The target is an antitoxin Xre/MbcA/ParS toxin-binding domain-containing protein from an unclassified Phenylobacterium.

Target sequence (possibly a single domain): MAGLEASILRQSDMLSGDGFGQLAGLGPAELDRRRLAREVLAFEVGPDCIRAPMWQVAADRSLLPGLPRLFELLGDDPWAVYLFLTTPHPDFGWGAPLESLRRGITAPVLAAAEGLEPNK

Starting nanobody, numbered sequentially along the chain: QVQLQESGGGLVQAGGSLRLSCAASGTIFRFIARGWYRQAPGKERELVASISSTGNTEYADSVKGRFTISRDNAKNTVYLQMNSLKPEDTAVYYCAVNSIGGGGSGGNFSYWGQGTQVTVSS

All structures and outcomes here come from computation, and none from measurement.

## Design 1: R30L/I32K/G107F

Making R30L/I32K/G107F in the starting nanobody is predicted to diminish binding sharply. In the original CDR1, Arg30 hydrogen-bonds to the backbone of target Leu74 and rests against Leu74 and Leu116, while Ile32 touches His89 and Leu116. Gly107 in CDR3 has no consistent partner. Leucine cannot make that hydrogen bond, and lysine puts charge beside a hydrophobic residue, but the variant cannot be docked reliably and the cause stays open. The starting sequence remains the template, the best design so far.

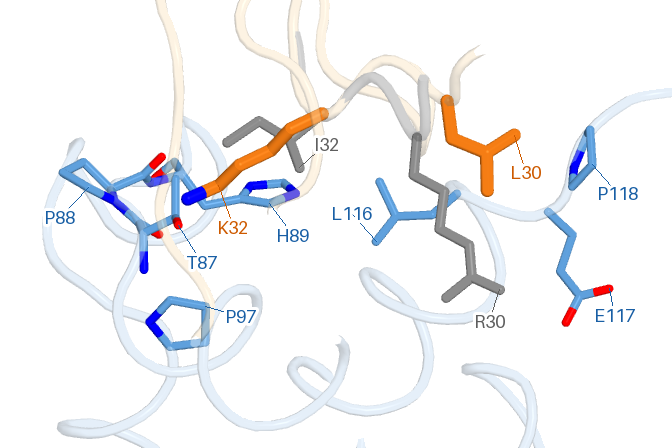
R30L and I32K overlaid on the earlier pose near target His89 and Leu116, with old side chains gray, new ones orange and target residues blue. Here and below, any dashes link polar atoms that lie close in one sampled model; the text counts only contacts that most of the models share.

## Design 2: I32F/I100W

I32F/I100W underperforms badly in silico, with no dependable binding pose. The template's Ile100, in CDR3, sits on a hydrophobic patch formed by target Leu83, Phe84 and Leu116. Both replacements swap isoleucine for an aromatic ring, so crowding at either site is plausible.

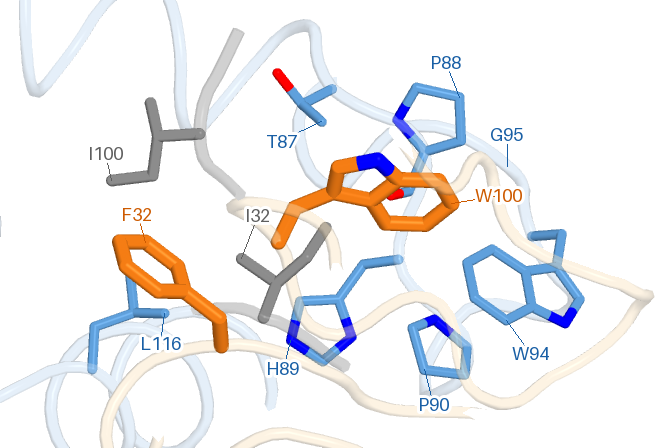
I100W and I32F overlaid on the earlier pose near target Thr87, His89 and Leu116.

## Design 3: I28T/F29Y/F109W

I28T/F29Y/F109W is a better predicted binder and becomes the template. In CDR1, position 28 has no regular contact before or after, while Tyr29 now grazes target Leu116 and Glu117. In CDR3, Trp109 lies against target Trp94, as Phe109 did. Its larger ring may offer more packing surface, though no replacement can be credited alone. The gain comes even as binder Ser53 loses its hydrogen bond to His89.

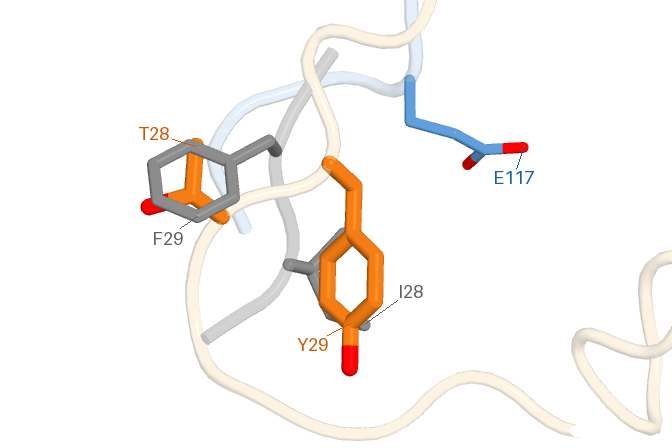
F29Y and I28T near target Glu117, with the old binder overlaid on the new pose.

## Design 4: N56D/S99R

With N56D/S99R, predicted binding falls steeply. The template's Asn56, in CDR2, hydrogen-bonds to target Asp91, and Ser99 in CDR3 only brushes Thr87. Aspartate would replace a hydrogen-bond donor with a like charge, and arginine needs much more room than serine. Either could explain why no convincing pose emerges.

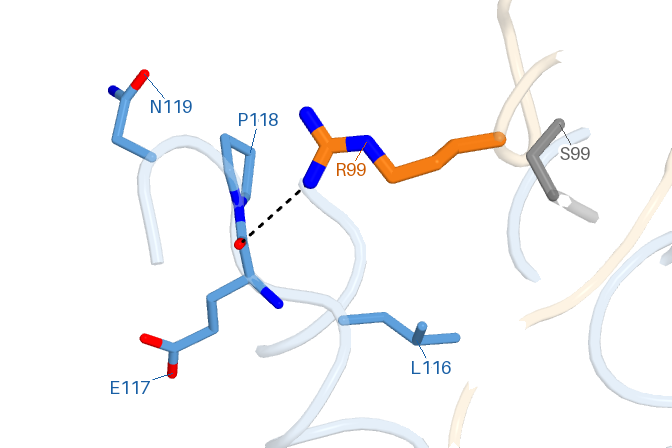
S99R with target Leu116, Glu117, Pro118 and Asn119.

## Design 5: I32F/S105G/W109F

I32F/S105G/W109F is a much poorer predicted binder, again without a reliable pose. The template's Ile32 contacts target Thr87 and His89, while Ser105 and Trp109 both lean on Trp94. Shrinking those CDR3 side chains may weaken that packing. I32F also appeared in Design 2, which casts suspicion on a ring at 32 without isolating it.

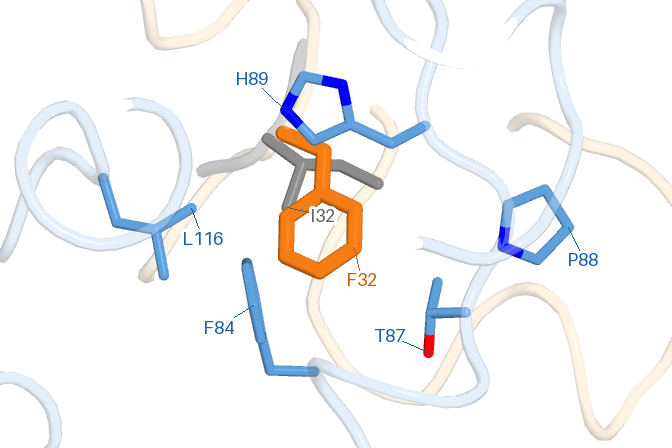
I32F with target Phe84, Thr87, His89 and Leu116.

## Design 6: G101W/G102D/S105A

The CDR3 replacements G101W/G102D/S105A underperform in silico. Trp101 reaches target Ala80, but the backbone hydrogen bond from Gly101 to Thr87 disappears. Position 102 loses its light touch on Thr87 and Pro88, and position 105 leaves Trp94. Elsewhere in the binder, Ile100 trades Ala80 for Thr87, and Glu58 stops hydrogen-bonding to Trp94. The new packing apparently fails to repay these losses.

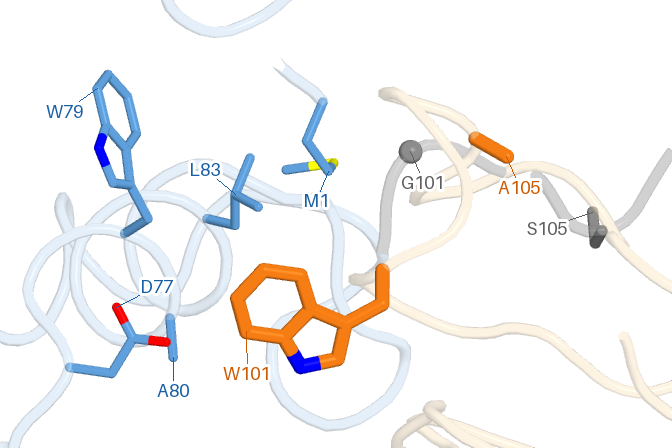
G101W and S105A with target Trp79, Ala80 and Leu83, the old binder overlaid on the new pose.

## Design 7: I32N/G101D

I32N/G101D is predicted to boost binding, and both replacements are carried forward. Asn32 keeps isoleucine's contact with target His89 and adds a hydrogen bond to the Pro88 backbone, suggesting that a compact amide suits this loop. Asp101 gives up the backbone bond to Thr87 and only skims Met1 and Leu83.

Other binder residues adjust too. Asn98 bonds to the Pro88 backbone, Ser53 regains His89, and Thr54 meets Ala111. Meanwhile, Glu58 and Ser105 leave Trp94, and Ile100 leaves Ala80. Design 6 shares these losses, so the new polar contacts may be what makes the difference.

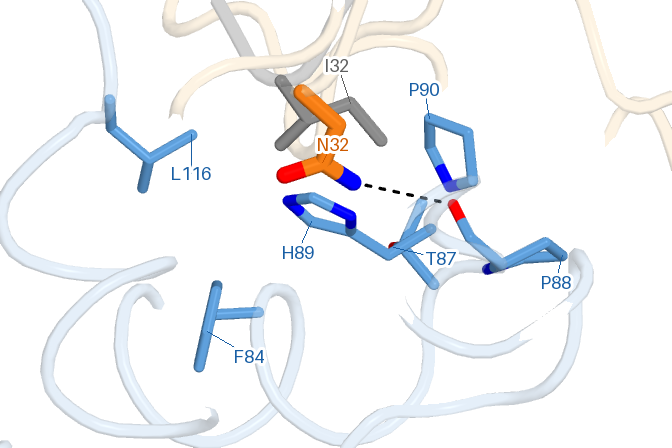
I32N with target Thr87, Pro88, His89 and Pro90.

## Design 8: R30Q

R30Q alone is enough to diminish predicted binding greatly. The template's Arg30 lies against target Asn119, and the glutamine variant has no trustworthy pose. Arginine's length or positive charge may matter, though this modest contact does not explain so large an effect.

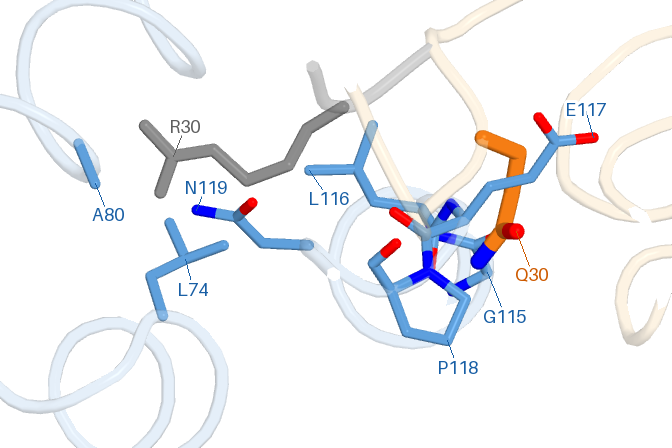
R30Q overlaid on the earlier pose near target Leu116, Glu117 and Asn119.

## Design 9: S52G

The single CDR2 replacement S52G makes a far poorer predicted binder. Ser52 hydrogen-bonds to target Asp91, whereas glycine keeps no stable contact, and nearby Thr54 slips off Ala111. The serine hydroxyl probably both satisfies the carboxylate and steadies the loop.

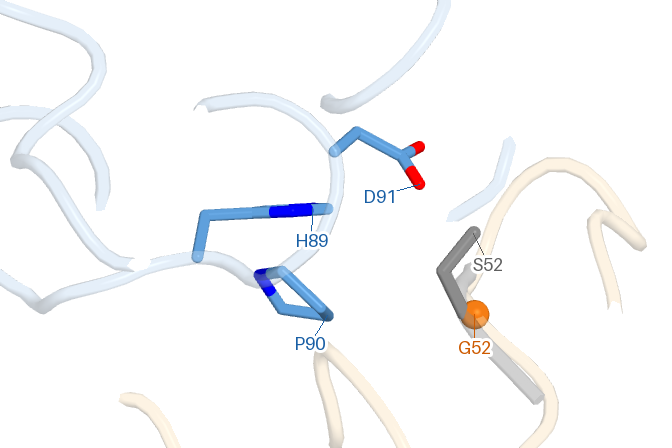
S52G with target His89, Pro90 and Asp91.

## Design 10: Y29D

Y29D underperforms by a wide margin in silico and cannot be placed with confidence. Binder Tyr29 makes only glancing contact with target Glu117, Pro118 and Asn119. Aspartate might repel Glu117, or the ring might help shape CDR1, but the contacts do not settle this.

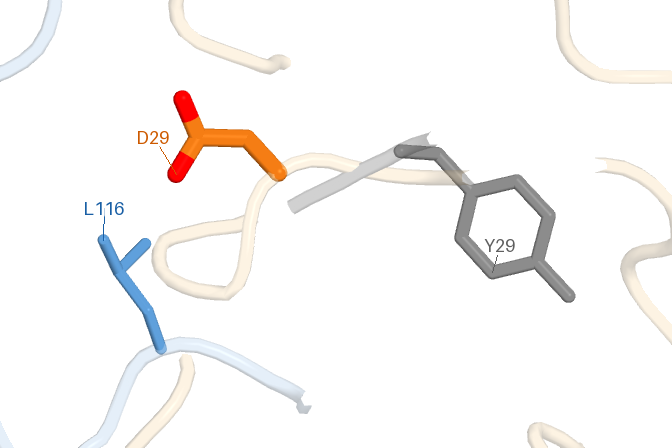
Y29D overlaid on the earlier pose near target Leu116.

## Design 11: S52G/T54S

Predicted binding also drops heavily with S52G/T54S. Gly52 merely brushes target Pro90 and Asp91. Ser54 bonds to Asp91 through both side chain and backbone and still touches Ala111, but lacks threonine's contact with Ala112. Binder Asn56 loses its bond to Asp91, while Asn32 gains a backbone bond to His89. These rearrangements do not appear to make up for the missing Ser52 hydroxyl.

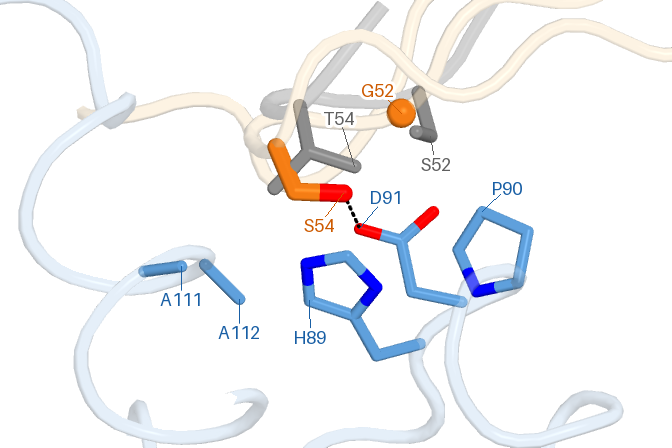
T54S and S52G with target Asp91, Ala111 and Ala112.

## Design 12: F31Y/S53P/W109H

F31Y/S53P/W109H fares much worse in silico. In the template, Phe31 touches target Glu117, Ser53 hydrogen-bonds to His89 and the Ala112 backbone, and Trp109 meets Trp94. The variant docks differently: Tyr31 lies among residues including Leu83, Phe84 and His89, Pro53 moves to Tyr82, Thr86 and Thr87, and His109 has no lasting partner. Proline cannot donate serine's hydrogen bonds, which may contribute to the shift.

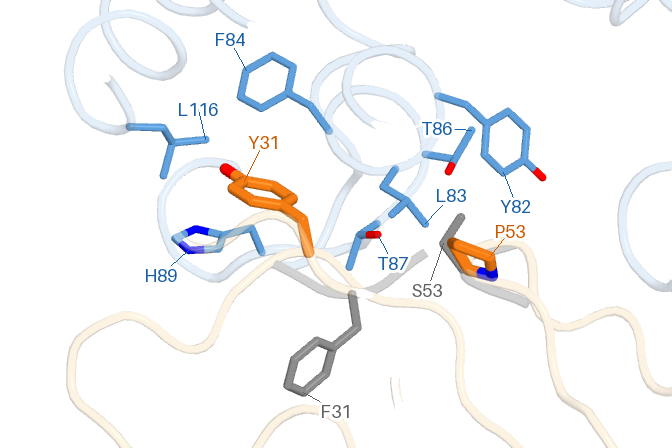
S53P and F31Y with target Tyr82, Phe84 and Thr87, the old binder overlaid on the new pose.

## Design 13: F31G/N98D/I100L

F31G/N98D/I100L is predicted to diminish binding severely, leaving no credible pose. Glycine removes the ring that touches target Glu117. Asp98 lacks the amide donor for Asn98's bond to the Pro88 backbone, and brings charge next to Trp94. Leucine alters the shape presented to Leu83, Phe84 and Thr87. Any of these could be responsible.

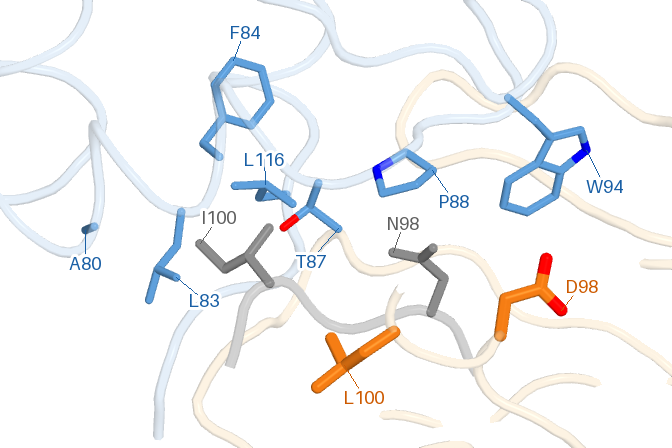
I100L and N98D overlaid on the earlier pose near target Leu83, Phe84, Pro88 and Trp94.

## Design 14: S53D

S53D outperforms the template in silico and takes its place. Asp53 loses serine's bond to the backbone of target Ala112 but keeps the one to His89, and it nestles against His89, Ala112, Gly115 and Leu116. The fuller fit, with a carboxylate accepting a hydrogen bond from histidine, seems to outweigh the like charge on nearby Asp91.

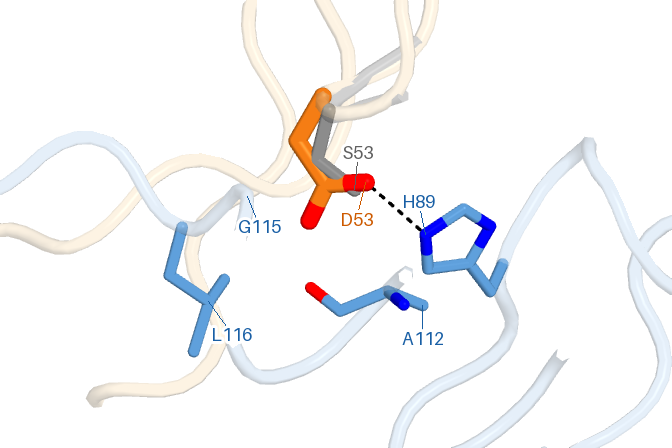
S53D with target His89, Ala112, Gly115 and Leu116.

## Design 15: R30S

R30S yields a much poorer predicted binder with no well-defined pose. The template's Arg30 now rests on target Ala80 and Leu116, probably beyond serine's reach. As with glutamine, the replacement is both shorter and uncharged, so either property could matter.

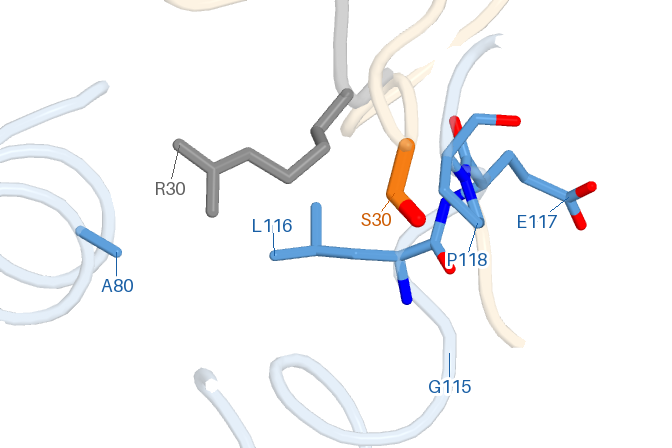
R30S overlaid on the earlier pose near target Ala80, Leu116 and Glu117.

## What the predictions favor

Design 14 is the best overall, carrying I28T/F29Y/I32N/S53D/G101D/F109W. It far outperforms the starting nanobody in silico, and its interface is modelled with confidence.

Final sequence: QVQLQESGGGLVQAGGSLRLSCAASGTTYRFNARGWYRQAPGKERELVASISDTGNTEYADSVKGRFTISRDNAKNTVYLQMNSLKPEDTAVYYCAVNSIDGGGSGGNWSYWGQGTQVTVSS

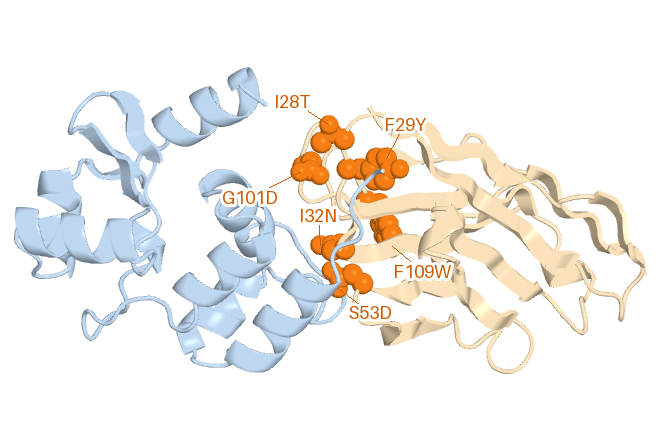
The final complex, with the target pale blue, the binder pale orange and side chains that differ from the start as orange spheres.

The predictions favor compact polar side chains along the target's loop from Pro88 to Asp91. Binder Ser52, Thr54 and Asn56 hydrogen-bond to Asp91, Asn32 and Asn98 to the Pro88 backbone, and Asp53 to His89. Positions 52 and 53 have the clearest support, since each was changed alone.

Hydrophobic packing flanks this network, with binder Ile100 on Leu83, Phe84 and Leu116, and Trp109 on Trp94. Target Glu117 is met by a backbone bond from Phe31 and by salt bridges from Arg34 and framework Arg71, although neither arginine was varied.

The clearest things to avoid are glycine at binder position 52, aspartate at 29, and glutamine or serine in place of Arg30. Bulky residues at 32, aspartate at 56 or 98, proline at 53 and replacements of Ile100 also look unfavorable, but were tried only alongside other changes.